Biochemist: The target is a DUF2917 family protein from Chromobacteriaceae.

Target sequence: MSHSLRLELAKGELLVMQLSRPCQIVARSGAHWLTIDGQDICLQGGDSVQLPAGKLLLEGHGQLEMRPATNTPQCSWLSIASHFQTA

Starting binder: SSPRTVTLEIKYKDEDDGEELEMELIKTVPPGVTHITKTVVVSDDGNEVTVDVDFDLGDPKGEKERTVTVNGKTITFTFILTVRDNN

Structure prediction before any mutation:
Amino acid sequence: MSHSLRLELAKGELLVMQLSRPCQIVARSGAHWLTIDGQDICLQGGDSVQLPAGKLLLEGHGQLEMRPATNTPQCSWLSIASHFQTA
Amino acid sequence: SSPRTVTLEIKYKDEDDGEELEMELIKTVPPGVTHITKTVVVSDDGNEVTVDVDFDLGDPKGEKERTVTVNGKTITFTFILTVRDNN
């Protein structure tokens, strides 16, 4: 991954990603619970963690940012919002 | 009727450099929800593009593709929605 990606996680959403290379995850807001390689890591606003390649599961809420391991930001980001409609 | 599990796979491809990312958003929706709308915002160097997709949850599978240009870069999204009954 050659650029940064921002993600917004809504309450009740589980995000599953397959990381092909090491990266940095930053919790820009909210509270998050992530699992990689059988280890659980809690992040709160301002926290960051370096992750190896592997399968990543994220829960919680708020804005996350994925950065290259070299910390050279080129920002591409996604913001995903759900709207539910009843009949 | 009972809650249903919605899985939305999002495939991202930057057509100019070949970078790819795959992610899944998984959520349980309450009974009576008939549609889900997702909005994706892509930002590059201060330029933003918004992509909207809508899925009818009466269909157990849906697929939509969107190609956009952001800051001269061509980005292709593929959204694959799967609805599973039961808990």

Structural biologist: Every structure and binding outcome here is a computed prediction, not a measurement.

Biochemist: The first mutant changes the binder's E to P at position 24 and I to T at position 26. Is it a predicted downgrade from the starting design, our reference?

Structural biologist: Yes, a large one. In the reference, these second-strand residues form backbone hydrogen bonds with target V16 and L14, and I26 also rests against L14. The mutant has no reliably modelled binding position. Proline lacks a backbone NH and may disrupt the strand pairing, though threonine could share the blame.

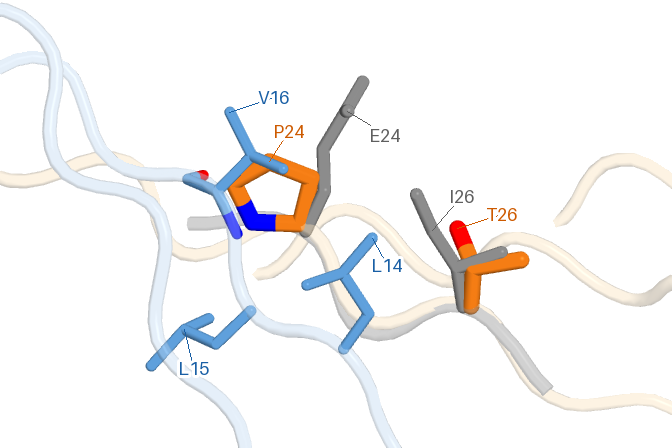
E24P and I26T beside target L14, L15 and V16, with old side chains gray, new ones orange and target residues blue. In every panel, a dashed line is a polar contact in that particular model; the text follows the consensus of the predictions, so the two can differ.

Biochemist: Do Y to D at position 12 and E to I at position 24 reduce predicted affinity?

Structural biologist: No, they raise it. D12, in the first strand, keeps the tyrosine's hydrogen bond to target H3 and adds contact with L5. I24 preserves the backbone pairing with V16, and isoleucine generally suits strands. Binder D14, K38 and V40 also gain contacts with target S2, E8 and L5, respectively. Neither edit can be credited alone, and both enter the reference.

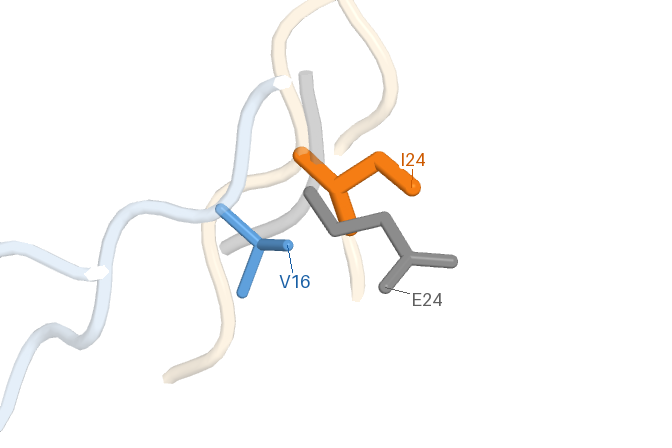
E24I beside target V16.

Biochemist: With D to E at position 14, does predicted binding retain, exceed or fall short of the reference level?

Structural biologist: It falls short. First-strand D14 hydrogen-bonds to target S2. The longer glutamate does too, and also reaches S2's backbone, so the contacts don't explain the decline. We keep aspartate.

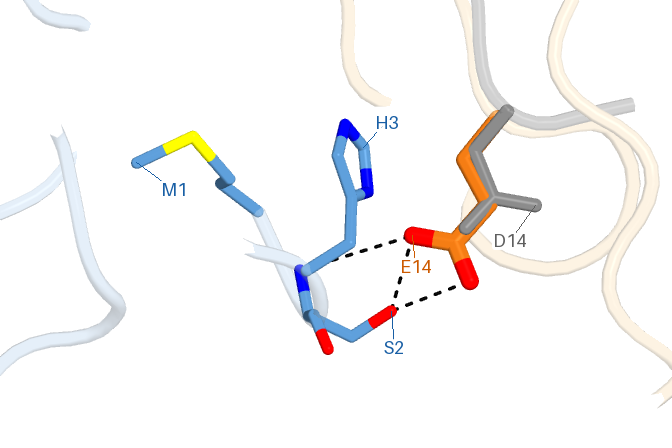
D14E beside target M1, S2 and H3.

Biochemist: Should V to F at position 42 be considered a predicted downgrade?

Structural biologist: Yes, it should. V42, in the third strand, nestles against target H3 and L5. Phenylalanine keeps H3 but trades L5 for S76 and L78. The binder shifts, losing its hydrogen bonds from D14 to target S2 and from E19 to target M1. The ring is probably too bulky here.

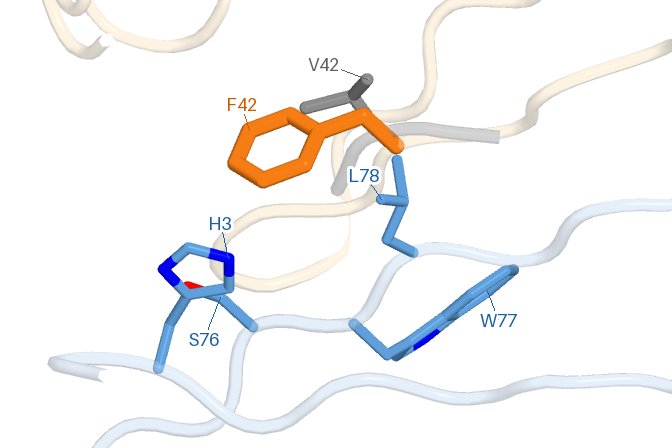
V42F with target H3, S76, W77 and L78, the old binder overlaid on the new pose.

Biochemist: Does E to I at position 22 lower the expected affinity?

Structural biologist: No, it raises it. Either side chain only grazes target V16, M17 and Q18, and binder V40 loses contact with target L5, so the contacts offer no explanation. Isoleucine may steady the second strand, which pairs with the target. This mutant becomes the reference.

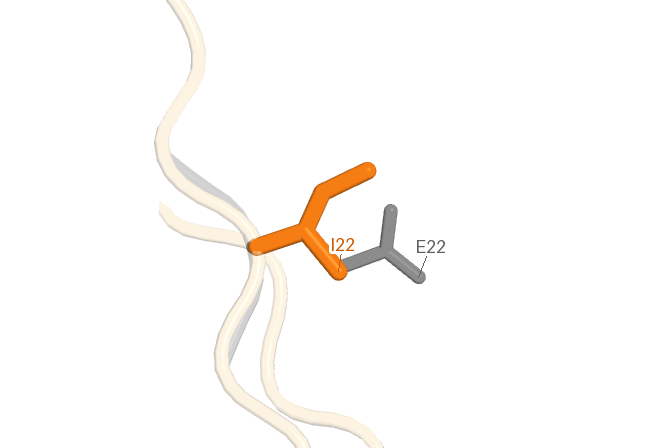
E22I, with no target residue close enough to draw.

Biochemist: Where does E to R at position 19 leave predicted binding: level, higher or lower?

Structural biologist: Far lower. E19, in the second strand, hydrogen-bonds to target S20 and the backbone of M1, and forms a salt bridge with R21. Arginine loses those bonds and puts a positive charge beside R21. Repulsion plausibly adds to the loss, and the binder shifts.

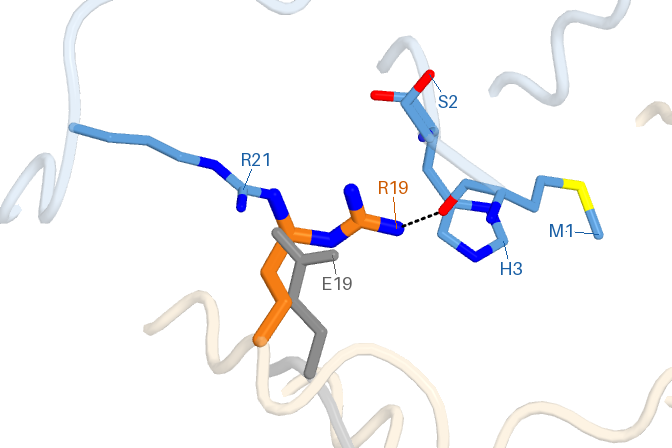
E19R with target M1, S2, H3 and R21, the old binder overlaid on the new pose.

Biochemist: Is E to R at position 19 together with K to E at position 73 a modelled downgrade?

Structural biologist: Yes, a severe one. K73, in the sixth strand, normally hydrogen-bonds to target S2, including its backbone. The binder moves, and neither new residue holds a lasting contact. The edit at 19 already does badly alone, so the effect of E73 is unclear.

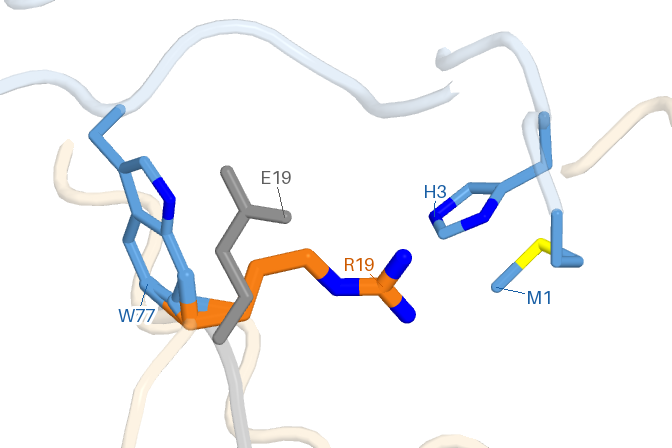
E19R with target M1, H3 and W77, the old binder overlaid on the new pose.

Biochemist: Do I to D at position 22 and I to V at position 26 weaken predicted binding?

Structural biologist: Yes, they weaken it. Position 22 stays at the fringe of the interface. V26 keeps the backbone bond to target L14 but loses isoleucine's packing against it. Binder M23 also leaves target L5, and binder K27 loses its salt bridge to E13. The shorter valine, aspartate's poor fit to strands, or both could be responsible.

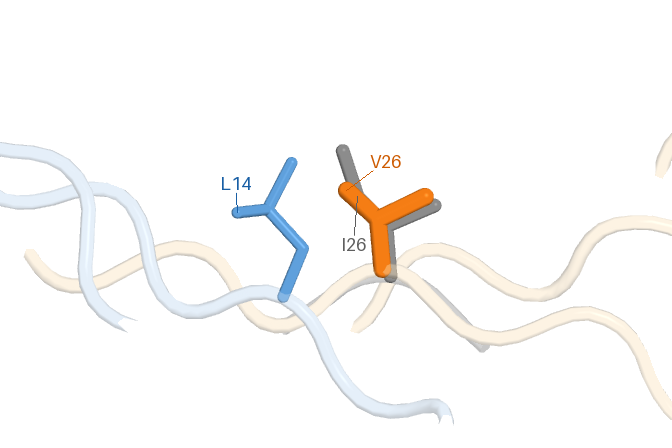
I26V beside target L14.

Biochemist: With K to L at position 27 and D to N at position 44, does the mutant match, exceed or trail the reference's predicted binding?

Structural biologist: It trails by a wide margin. Leucine, in the second strand, still touches target E13 but cannot form lysine's salt bridge. Third-strand position 44 only brushes target S2 and H3 either way, while binder K73 loses its bond to S2's backbone. The missing charge pair is a plausible cause, but it isn't isolated.

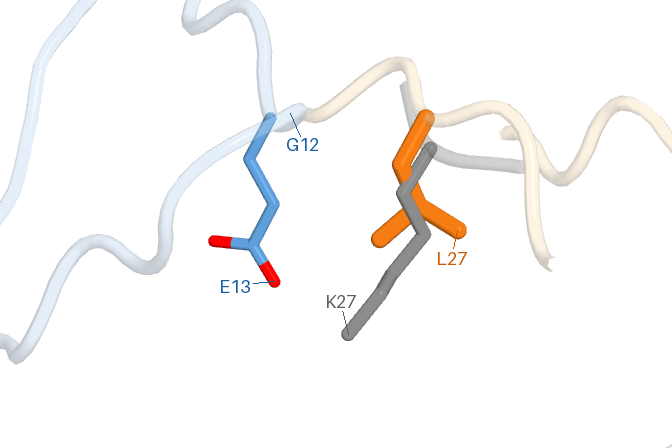
K27L beside target G12 and E13.

Biochemist: Would E to V at position 19 count as a predicted downgrade?

Structural biologist: Yes, a large one. Valine gives up glutamate's bonds to target M1, S20 and R21, and lies against L5 and M17 in a shifted complex. Binder D12 and D14 lose their hydrogen bonds too. Since a neutral residue also does badly, glutamate's own interactions seem to matter, beyond simply avoiding repulsion.

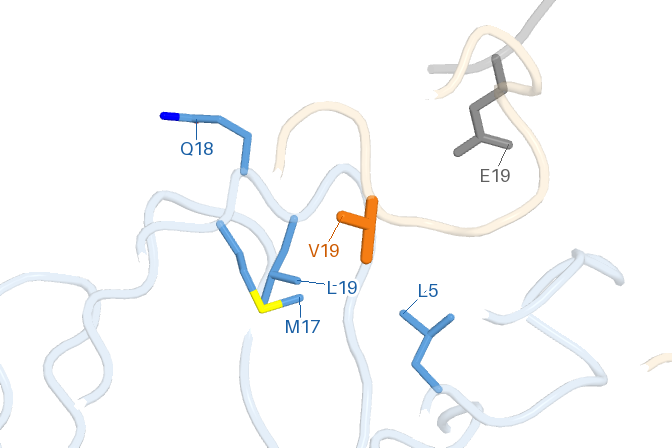
E19V with target L5, M17, Q18 and L19, the old binder overlaid on the new pose.

Biochemist: Do L to M at position 21 and K to H at position 38 reduce computed affinity?

Structural biologist: Yes, sharply. Second-strand L21 rests on target M66, while third-strand K38 bonds to E8's backbone and pairs with E13's charge. After a shift, M21 meets target L5 and M17, and H38 bonds to S82. Binder V41 loses its backbone pairing with target R6. Histidine, shorter and mostly neutral, probably substitutes poorly for lysine, though methionine may contribute.

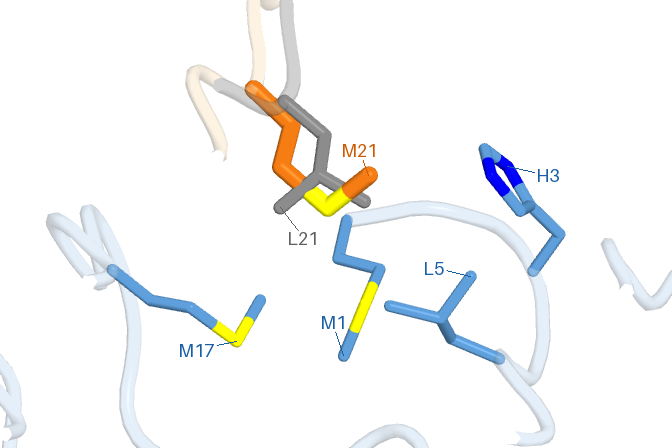
L21M with target M1, H3, L5 and M17, the old binder overlaid on the new pose.

Biochemist: Does T to I at position 78 retain, exceed or fall short of the reference's modelled binding?

Structural biologist: It falls far short. Neither residue at this sixth-strand position keeps contact with the target. Yet the binder shifts, gaining contacts with target F84 and losing the bonds from its D12 and D14 to H3 and S2. The effect is presumably indirect, as local contacts don't account for it.

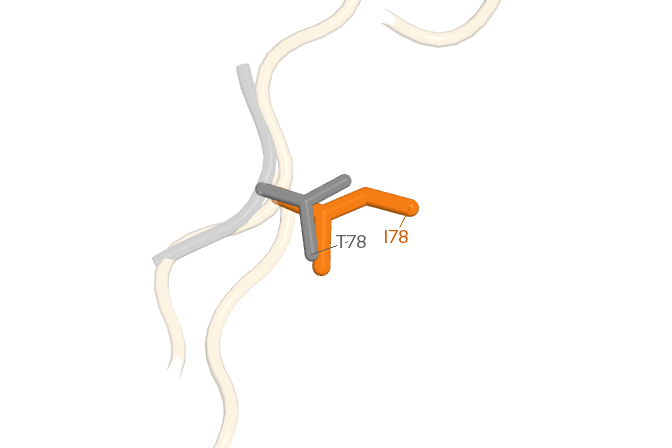
T78I, the old binder overlaid on the new pose, with no target residue close enough to draw.

Biochemist: Are L to A at position 21 and K to N at position 27 an expected downgrade?

Structural biologist: Yes, a major one. The small alanine loses leucine's contact with target M66. Asparagine touches target E13 and F84 but makes no salt bridge. The binder moves toward the target's C-terminal tail, and its V41 no longer pairs with R6. Either lost side-chain interaction could matter.

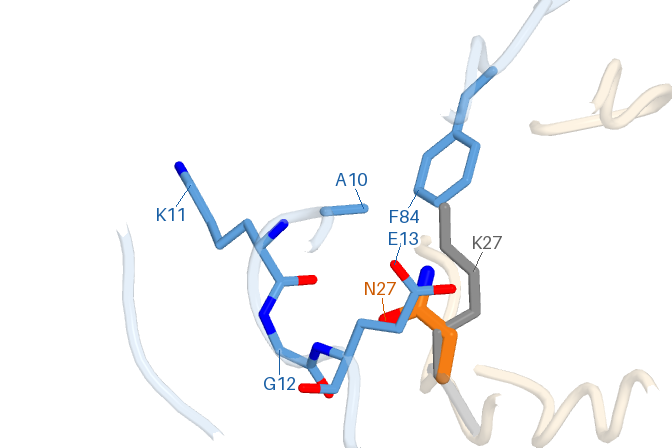
K27N with target A10, K11, G12, E13 and F84, the old binder overlaid on the new pose.

Biochemist: Do K to Y at position 27 and I to V at position 75 lower predicted affinity?

Structural biologist: Yes, greatly. Tyrosine lies against target E13 without the salt bridge, while sixth-strand V75 keeps isoleucine's contact with target H3. That again suggests positive charge near E13 helps, although every replacement of K27 so far comes with a second edit.

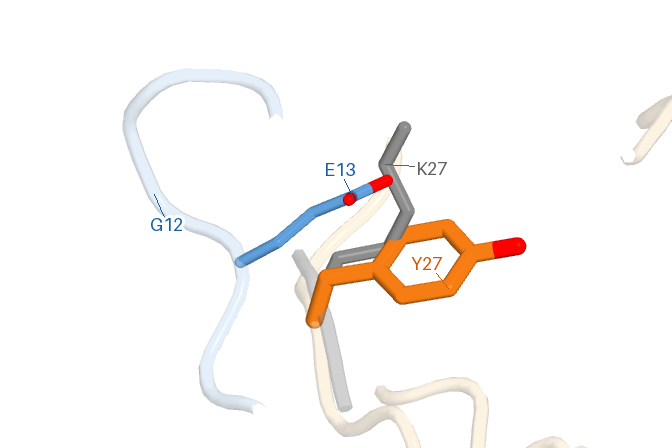
K27Y beside target G12 and E13.

Biochemist: With V to I at position 42 and K to Y at position 73, is predicted binding retained, improved or diminished?

Structural biologist: Much diminished. In a shifted complex, I42 touches target L78 instead of H3 and L5. Y73 loses lysine's hydrogen bonds to target S2 and finds no stable partner. As with phenylalanine, position 42 may not tolerate extra bulk, but losing the lysine could also explain this.

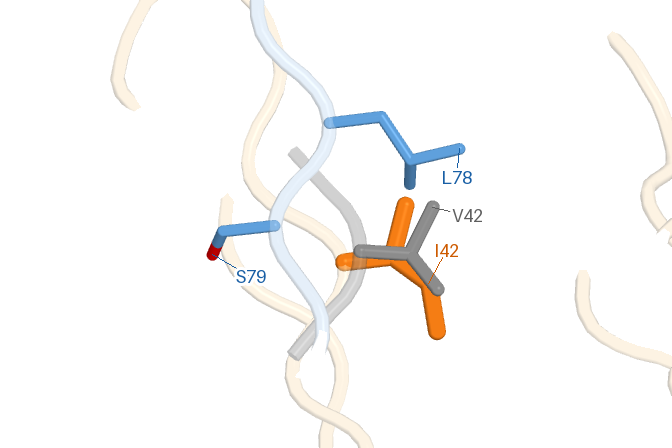
V42I with target L78 and S79, the old binder overlaid on the new pose.

Biochemist: Should I to K at position 36 and V to I at position 40 be considered a predicted downgrade?

Structural biologist: No, an upgrade. Both sit in the third strand. I36 has no persistent target contact, whereas K36 forms a salt bridge with target E13. Position 40 only skims target L5 and R6 either way. Binder D12 leaves target L5, and K27 gives up its own bridge to E13, so K36 may be taking over that role. The edits' effects can't be separated, and both are kept.

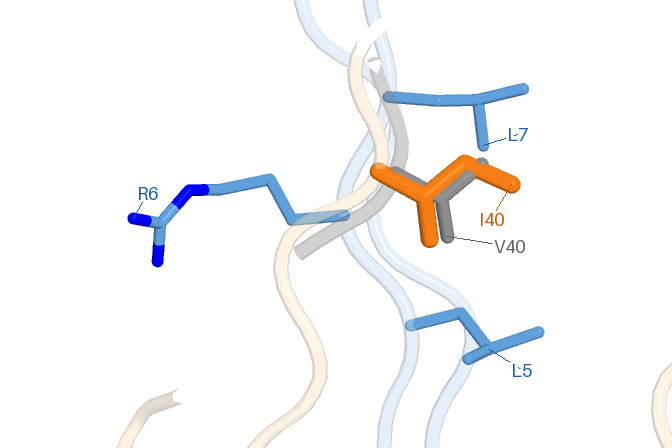
V40I beside target L5, R6 and L7.

Biochemist: Which design is best overall?

Structural biologist: That last mutant, with D12, I22, I24, K36 and I40. It is predicted to bind far better than the starting design, with a confidently modelled interface.

Final binder: SSPRTVTLEIKDKDEDDGEELIMILIKTVPPGVTHKTKTIVVSDDGNEVTVDVDFDLGDPKGEKERTVTVNGKTITFTFILTVRDNN

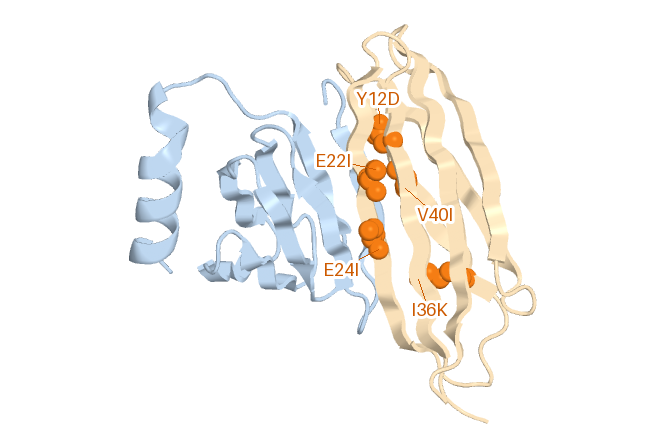
The whole final complex, with the target pale blue, the binder pale orange and side chains that differ from the start as orange spheres.

Biochemist: What does this target want from a binder?

Structural biologist: The predictions favor backbone pairing along two target strands: binder I24 and I26 with V16 and L14, and binder V41 and S43 with R6 and S4. Hydrophobic side chains fill in around them, with binder M23 against target L5, L15, M17 and M66, L25 against L15, and I26 against L14. Binder V42, I75 and F77 cover target H3 and L5. Isoleucine is also favored at peripheral position 22.

Around that core, they favor complementary charges and hydrogen bonds. Binder E19 and E48 pair with target R21 and R6, while lysines 27, 36 and 38 gather at target E13. Binder D12, D14 and K73 hold target H3 and S2.

They disfavor arginine or valine at 19, glutamate at 14, phenylalanine at 42 and isoleucine at 78. On the less certain evidence of paired edits, they also argue against proline at 24, smaller residues at 26, and replacing L21 or lysines 27, 38 and 73. Mutants that shift the binder onto the target's C-terminal tail gain contacts there, yet are consistently predicted to bind worse.